Mutating a minibinder against Csm2

The target is the CRISPR system Cms protein Csm2, from Cyanobacteriota.

Target sequence: MAESIKPKLPSQPPNTRQSNMSIVEDIVKTINDLKDGLKTYPIRELVKHAEQFGPYLKQQRLETNQVRKFLDAVNRLKADLGETGDFTKIETEVVLLKPKLAYAAARQRAAKPLGDVMSVAIDKVHSKEDFERLVQLLESIIAYHKAEGGK

Starting binder sequence: SNMTLKEQLEQAIAEHEKIKAAALKSAADILQKIRARHPDDGSFTVDDMIGYLKRFSKEHDEDLEDDLKEIVRNN

The two are predicted to dock like this:
Amino acid sequence: MAESIKPKLPSQPPNTRQSNMSIVEDIVKTINDLKDGLKTYPIRELVKHAEQFGPYLKQQRLETNQVRKFLDAVNRLKADLGETGDFTKIETEVVLLKPKLAYAAARQRAAKPLGDVMSVAIDKVHSKEDFERLVQLLESIIAYHKAEGGK
Amino acid sequence: SNMTLKEQLEQAIAEHEKIKAAALKSAADILQKIRARHPDDGSFTVDDMIGYLKRFSKEHDEDLEDDLKEIVRNN
């Protein structure tokens, strides 16, 4: 019999078995579409994304020790920014997080989805407020990863 | 595979060198762009670039050491 022509809205069934690439693609598209830096990433959307991405990373068997040097670097930069209030003093090291992520992903494939998301987010970090949003994104992802039983 | 311990260690070193070289090139490209945006006012020097690259390289070599220890531990 012909495929149902009833594809009203929503005409296709909801994608309840949404692929892992779909959540990564959703976050990357959201971030890439931001025009005025990462600070414009809406906080409610950020949390909703992290709530989906954390469990996805657990499913991919990410363990935080696989990205420990990246996490430690972000925490040090957060502290440095808190001391000076001056993003220009950390800007170089923020951009250098990208090759650190690429390296982590090459060593451990489970780290690649996190590396992909954080790398595009770093491209949108040009100010103190952008970096603060980067930290919020990362902390939310890690929190939901841990809540799903991730180490 | 039927790889010996020596062959496993050599393979890990070779793969690490490949990955590290790509990461260092990416870091060097980034540093050159950053220096170009900050004209020579002393705030970001060639010595600063070299220092970042050396630290980056050392961190990656530490990761290699950890990987090699794990290979030995599993044999």
């Amino acid at each position: 019999m012909a495929e149902s022509i009833k594809p009203k809205l929503p005409s296709q069934p909801p994608n309840t078995r949404q692929s892992n690439m779909s959540i990564v693609e959703d976050i990357v598209k959201t971030i890439n579409d931001l025009k005025d830096g990462l600070k414009t990433y809406p906080i409610r959307e950020l949390v909703k994304h992290a709530e989906q991405f954390g469990p996805y990373l657990k499913q991919q068997r990410l363990e935080t020790n696989q990205v420990r040097k990246f996490l430690d670097a972000v925490n040090r930069l957060k502290a440095d920014l808190g001391e000076t209030g001056d993003f220009t003093k950390i800007e170089t090291e923020v951009v250098l997080l990208k090759p650190k992520l690429a390296y982590a992903a090459a060593r451990q494939r489970a780290a690649k989805p996190l590396g992909d998301v954080m790398s595009v987010a770093i491209d949108k970090v040009h100010s103190k407020e952008d970096f603060e949003r980067l930290v919020q994104l990362l902390e939310s992802i890690i929190a939901y990863h841990k809540a799903e039983g991730g180490k | 595979s039927n790889m010996t311990l020596k062959e496993q260690l050599e393979q890990a070193i070779a793969e690490h060198e490949k990955i590290k070289a790509a990461a260092l090139k990416s870091a060097a490209d980034i540093l050159q762009k950053i220096r170009a945006r900050h004209p020579d006012d002393g705030s970001f020097t060639v010595d600063d670039m070299i220092g970042y690259l050396k630290r980056f390289s050392k961190e990656h070599d530490e990761d290699l050491e950890d990987d090699l220890k794990e290979i030995v531990r599993n044999n």

All structures and binding changes described here are computed predictions rather than measurements.

Trial 1. D66K against the starting design is a tie in predicted binding. D66 sits in the binder's second helix and has no lasting contact with the target, and the lysine that replaces it only grazes target N65. Even a charge reversal seems to matter little this far out on the edge of the interface. The starting design remains the current lead.

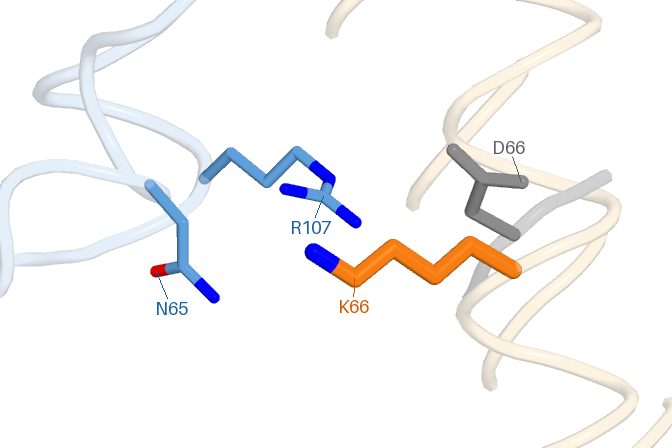
Binder mutation D66K with target N65 and R107, showing the old side chain in gray, the new one in orange and target residues in blue. The close-ups each come from a single predicted structure, whose polar contacts are dashed; some don't hold up in repeat predictions, and the text doesn't count them.

Trial 2. Binding is modelled for R37S/E62I, and the pair hurts it badly. Binder R37, in the first helix, has no regular partner on the target, whereas binder E62, in the second, forms a salt bridge with target K69. The variant cannot be placed reliably on the target, so its contacts are unknown. Isoleucine cannot pair with a lysine's charge, which makes the loss of that bridge a plausible cause, but the two mutations are not tested apart. Both are discarded.

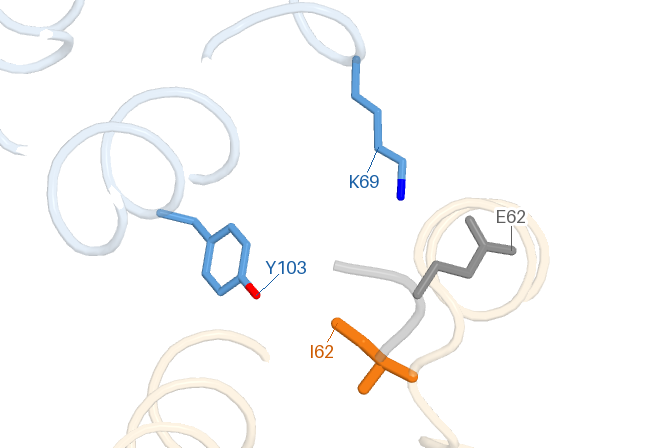
Binder mutation E62I with target K69 and Y103, the variant laid onto the earlier design's pose.

Trial 3. Relative to the current lead, S26M/R37K is predicted to bind far better. In the binder's first helix, the small, polar S26 only brushes target P99, while methionine lies against both P99 and A102. Its long, flexible, nonpolar side chain suits a surface made of a proline ring and an alanine methyl group. Binder position 37 has no steady contact as either arginine or lysine, so M26 is the likelier source of the gain, though the pair does not prove it. Both mutations are carried forward.

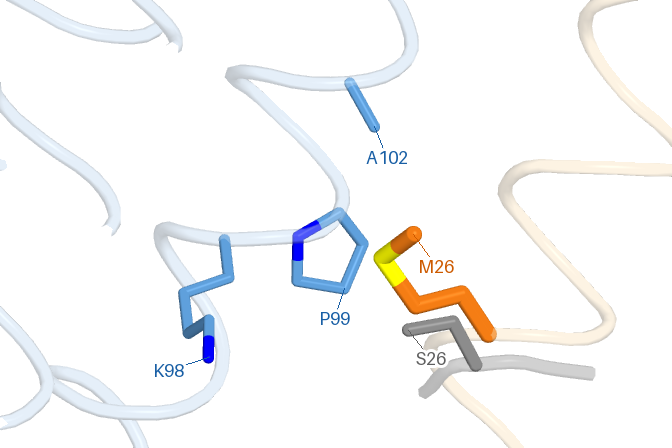
Binder mutation S26M with target K98, P99 and A102.

Trial 4. The expected effect of I19V/F56L on affinity is strongly detrimental. Binder I19, in the first helix, rests against target Y103 and A106, and the shorter valine still reaches both. Binder F56, in the second helix, covers target P99 and K100, whereas leucine only skims K100. Both mutations take nonpolar bulk out of the interface and may loosen the fit, but this trial cannot assign the loss to one, the other or their combination. Neither is kept.

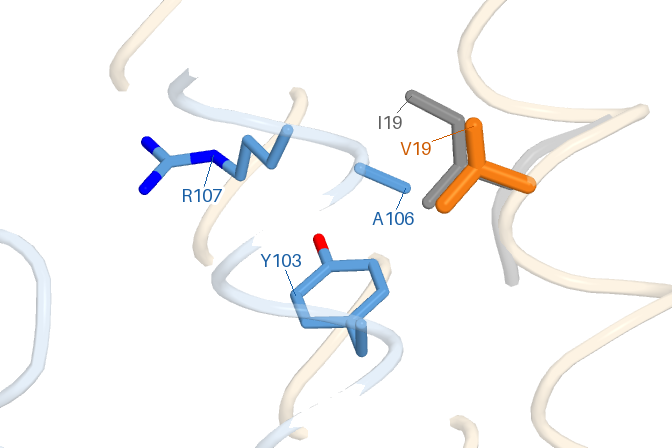
Binder mutation I19V with target Y103, A106 and R107.

Trial 5. The I30V variant shows poorer predicted binding. From the binder's first helix, I30 spans a nonpolar patch formed by target V95, L96 and P99. Valine, one carbon smaller, keeps V95 and L96 but no longer reaches P99. Elsewhere, binder I19 and Y52 gain some packing, while backbone hydrogen bonds are lost between binder Y52 and target L96 and between binder D63 and target R107. The patch appears to need the full reach of isoleucine, and the current lead retains I30.

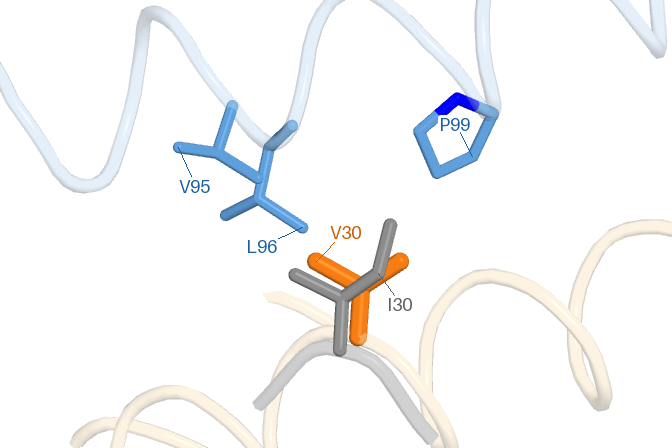
Binder mutation I30V with target V95, L96 and P99.

Trial 6. The I19E change seems to hurt modelled binding severely. Like isoleucine, the glutamate lies against target Y103 and A106. It also reaches target R107, but forms no salt bridge with it. Binder Y52 gains packing, while binder Y52, H60 and D63 lose backbone hydrogen bonds with the target. A reasonable inference is that a charged group pays heavily for giving up water on this largely nonpolar spot, so touching more residues need not mean a better fit. I19 stays.

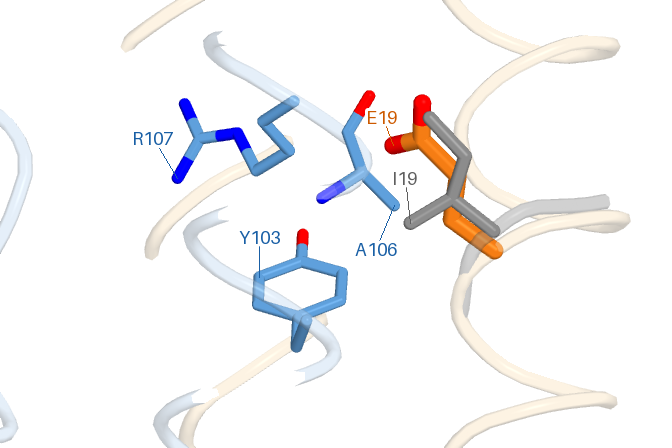
Binder mutation I19E with target Y103, A106 and R107.

Trial 7. With I34Q set against the current lead, the predicted advantage goes to the variant. Binder I34, late in the first helix, leans on target T92. Glutamine preserves that contact and adds a hydrogen bond to the same residue, which probably explains the gain: threonine is partly polar, and an amide can engage it in a way that a hydrocarbon cannot. Binder D63 also gains a salt bridge with target R107, although binder A23 loses touch with target Y103 and binder Y52 loses its hydrogen bond to the backbone of target L96. I34Q joins the current lead.

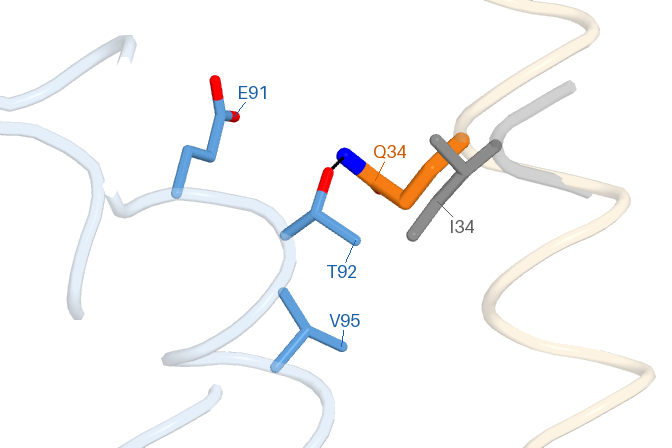
Binder mutation I34Q with target E91, T92 and V95.

Trial 8. Binding is computed for A27Q/Q34I, which weakens it greatly. Restoring isoleucine at binder position 34 gives up the hydrogen bond to target T92, though it adds contact with target V95. Binder position 27, in the first helix, meets target P99 as either alanine or glutamine. Further off, binder H16 loses its hydrogen bond and packing with target Y103, and binder R55 gains a salt bridge with target E93. The drop exceeds what I34Q gained, suggesting that the larger, polar Q27 also fits poorly against the proline. The pair is dropped.

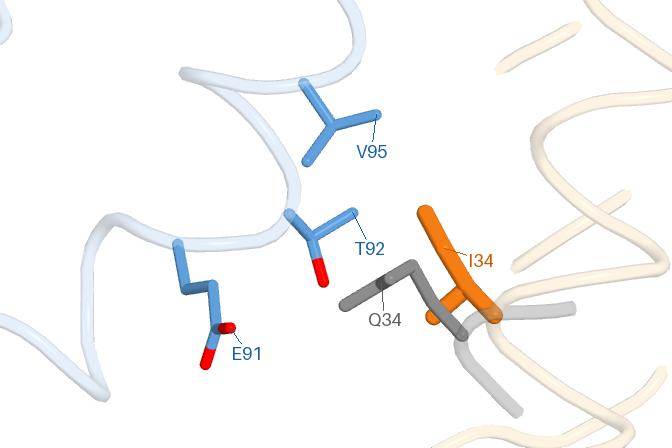
Binder mutation Q34I with target E91, T92 and V95.

Trial 9. Compared with the current lead, H60F is expected to bind better. Binder H60, in the second helix, sits against target Y103 and makes a backbone hydrogen bond to it, and phenylalanine keeps both interactions. The larger, less polar ring may simply be a better partner for the tyrosine. The surroundings shift too: binder A23 now meets target Y103 and binder Y52 meets target T92 and E93, while binder F56 leaves target P99. H60F is carried forward.

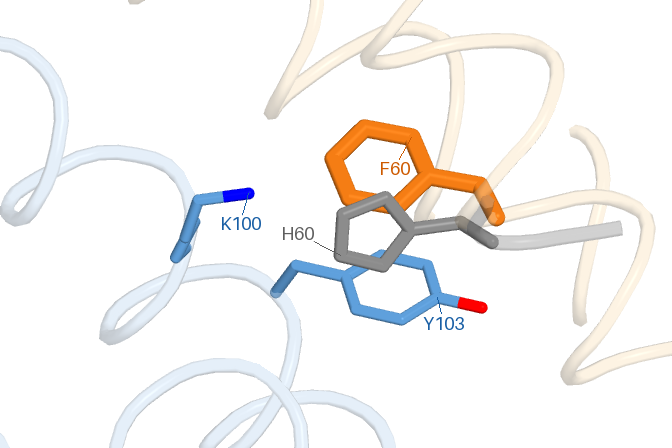
Binder mutation H60F with target K100 and Y103.

Trial 10. No effect on affinity is expected from F56L. In the current lead, binder F56 contacts target L96 and K100, and leucine holds on to K100 alone. The aromatic ring therefore looks dispensable here. This points toward I19V as the cause of the loss in trial 4, with the caution that the binder has since acquired Q34 and F60, which may make leucine easier to tolerate. F56 is retained.

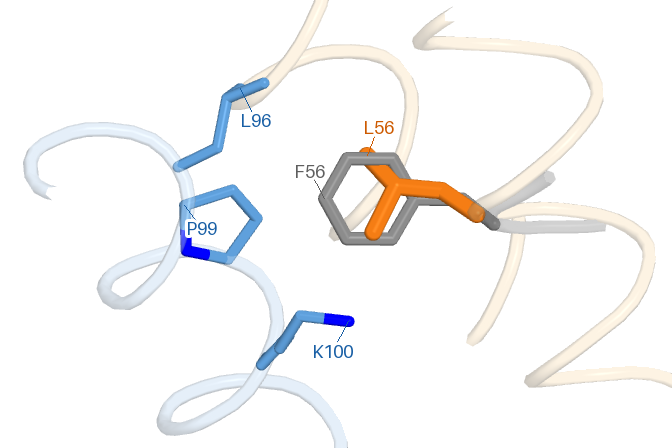
Binder mutation F56L with target L96, P99 and K100.

Trial 11. The R55K variant shows essentially unchanged binding in the prediction. Binder R55, in the second helix, forms a salt bridge with target E93. Lysine keeps the positive charge but loses the bridge and ends up near target R76, which is also positive. That looks unfavorable, so the contacts do not account for the tie, unless these charges are well screened by water. The current lead keeps R55.

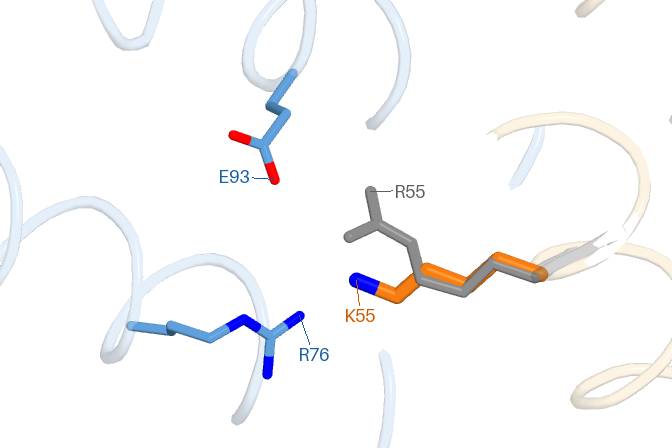
Binder mutation R55K with target R76 and E93.

Trial 12. The D66N change seems to do nothing to computed binding. It removes a negative charge from the binder's second helix while preserving the side chain's shape, and neither residue engages the target consistently. Together with the lysine in trial 1, this suggests that the position is indifferent to charge. The mutation is not adopted.

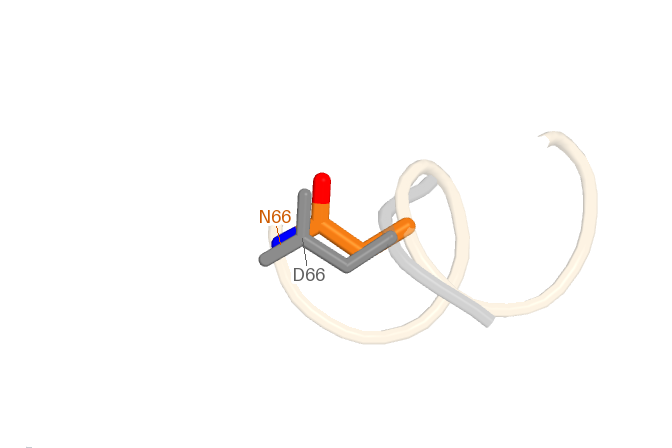
Binder mutation D66N, with no target residue close enough to be drawn.

Trial 13. K18E and the current lead come out level in predicted binding. Binder position 18 adjoins I19 in the first helix, yet neither lysine nor glutamate there finds a target partner. Binder I19 loses its contact with target R107 at no evident cost. Consecutive residues in a helix point in different directions, which probably explains why glutamate is tolerated here and costly one position along. K18 stays.

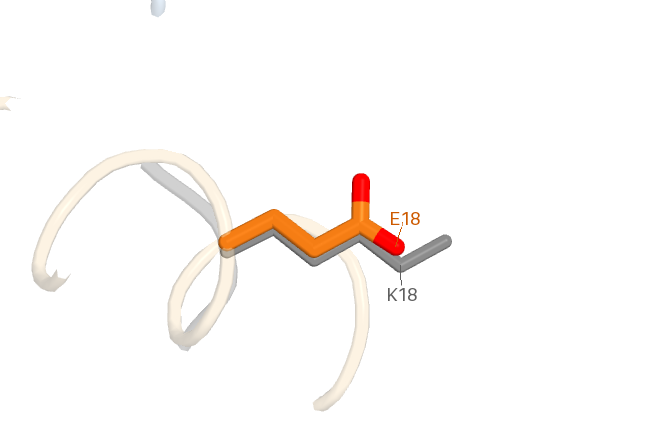
Binder mutation K18E, with no target residue near enough to show.

Trial 14. Binding is modelled for K6Q/A36K, which neither helps nor hurts it. The pair removes a positive charge near the start of the binder's first helix and adds one near its end. Neither position holds a contact with the target before or after, so the tie is consistent with changes confined to the binder's outer surface. Both mutations are left behind.

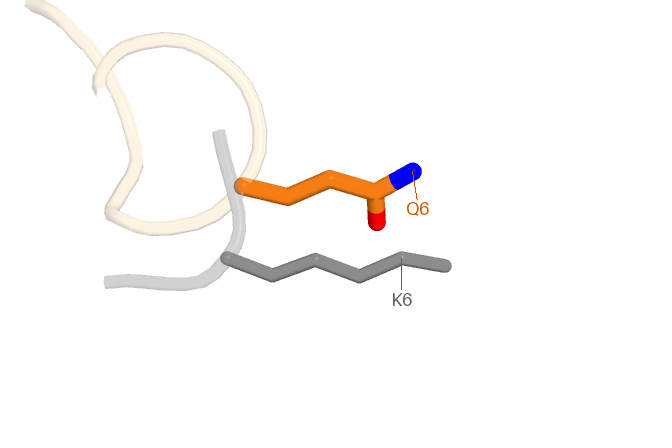
Binder mutation K6Q, with no target residue within drawing range.

Trial 15. Relative to the current lead, P39A is predicted to bind about the same. Binder P39 lies in the loop between the helices, and neither it nor alanine settles against the target. Replacing proline generally frees the backbone, and in this variant binder F56 regains contact with target P99, but no benefit follows. The binder keeps its proline.

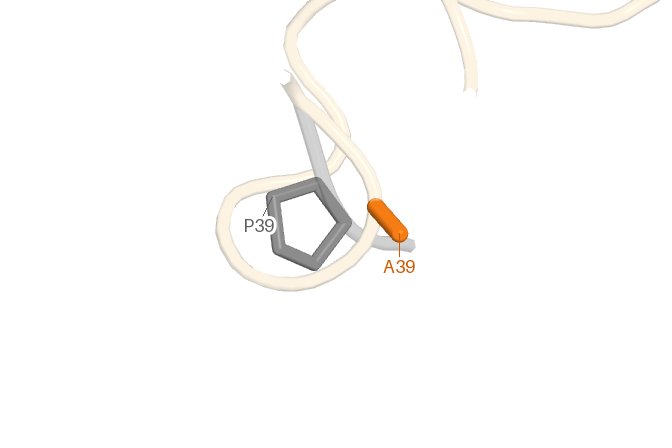
Binder mutation P39A, with no target residue close enough to appear.

Trial 16. The expected effect of K6Q/R55K on affinity is negligible. Binder position 6 remains out of contact, and binder K55 again exchanges the salt bridge with target E93 for a place near target R76. Binder F56 picks up target P99, while target R107 gains a backbone hydrogen bond with binder D63 and loses contact with binder I19. The result agrees with the earlier ties involving these mutations, and the current lead is unchanged.

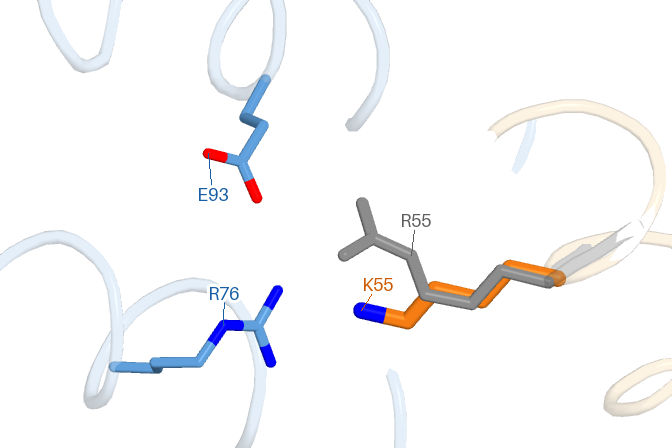
Binder mutation R55K with target R76 and E93.

Trial 17. The A21S variant shows about the same predicted binding as the current lead. Serine adds a hydroxyl group to the binder's first helix, at a position where neither residue makes a sustained contact with the target. The new group presumably has nothing to engage across the interface, and the mutation is not kept.

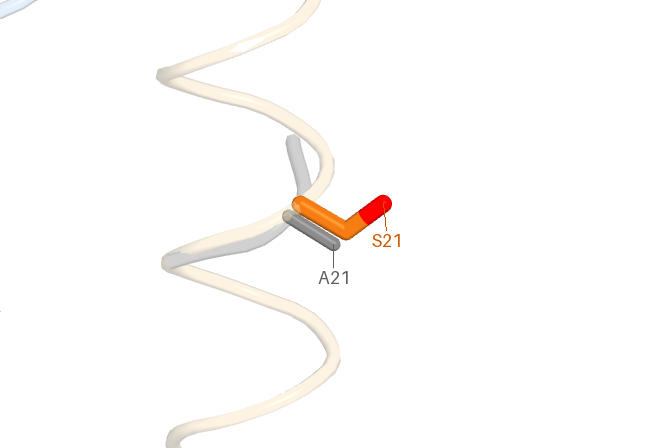
Binder mutation A21S, with no target residue near enough to be drawn.

The best design overall is the lead from trial 9, which carries S26M/I34Q/R37K/H60F. It is predicted to bind far better than the starting design, and its interface is modelled with confidence.

Final binder sequence: SNMTLKEQLEQAIAEHEKIKAAALKMAADILQKQRAKHPDDGSFTVDDMIGYLKRFSKEFDEDLEDDLKEIVRNN

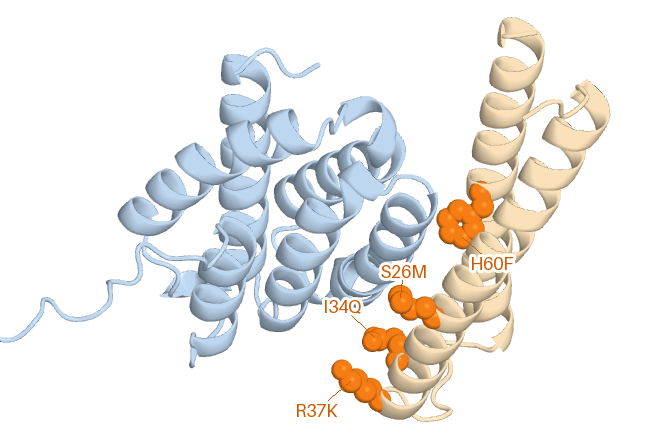
The whole final complex, with the target in pale blue, the binder in pale orange and the side chains that differ from the start as orange spheres.

The predictions favor a binder that covers the target's helical surface from V95 to A106 with well-fitted nonpolar side chains. Around target P99, that means a long residue such as methionine at binder position 26, probably a small one at 27, and isoleucine rather than valine at 30. Around target Y103, they favor isoleucine at binder position 19 and phenylalanine over histidine at 60, with binder H16 and A23 alongside. Binder L31, Y52 and F56 cover target L96, and position 56 accepts leucine in the final design.

At the edges of this patch, the predictions favor polar partners. Glutamine at binder position 34 supplies a hydrogen bond to target T92, and the acidic binder residues E59, E62, D63 and D67 face target K69, K100 and R107. The salt bridge from binder R55 appears optional, and the mutations tried at binder positions 6, 18, 21, 36, 39 and 66 offer no predicted gain.

The changes to avoid, on these predictions, are a negative charge at binder position 19 and a shorter side chain at 30. On the less certain evidence of paired mutations, the same goes for trimming binder I19, enlarging A27 and replacing E62 with a nonpolar residue.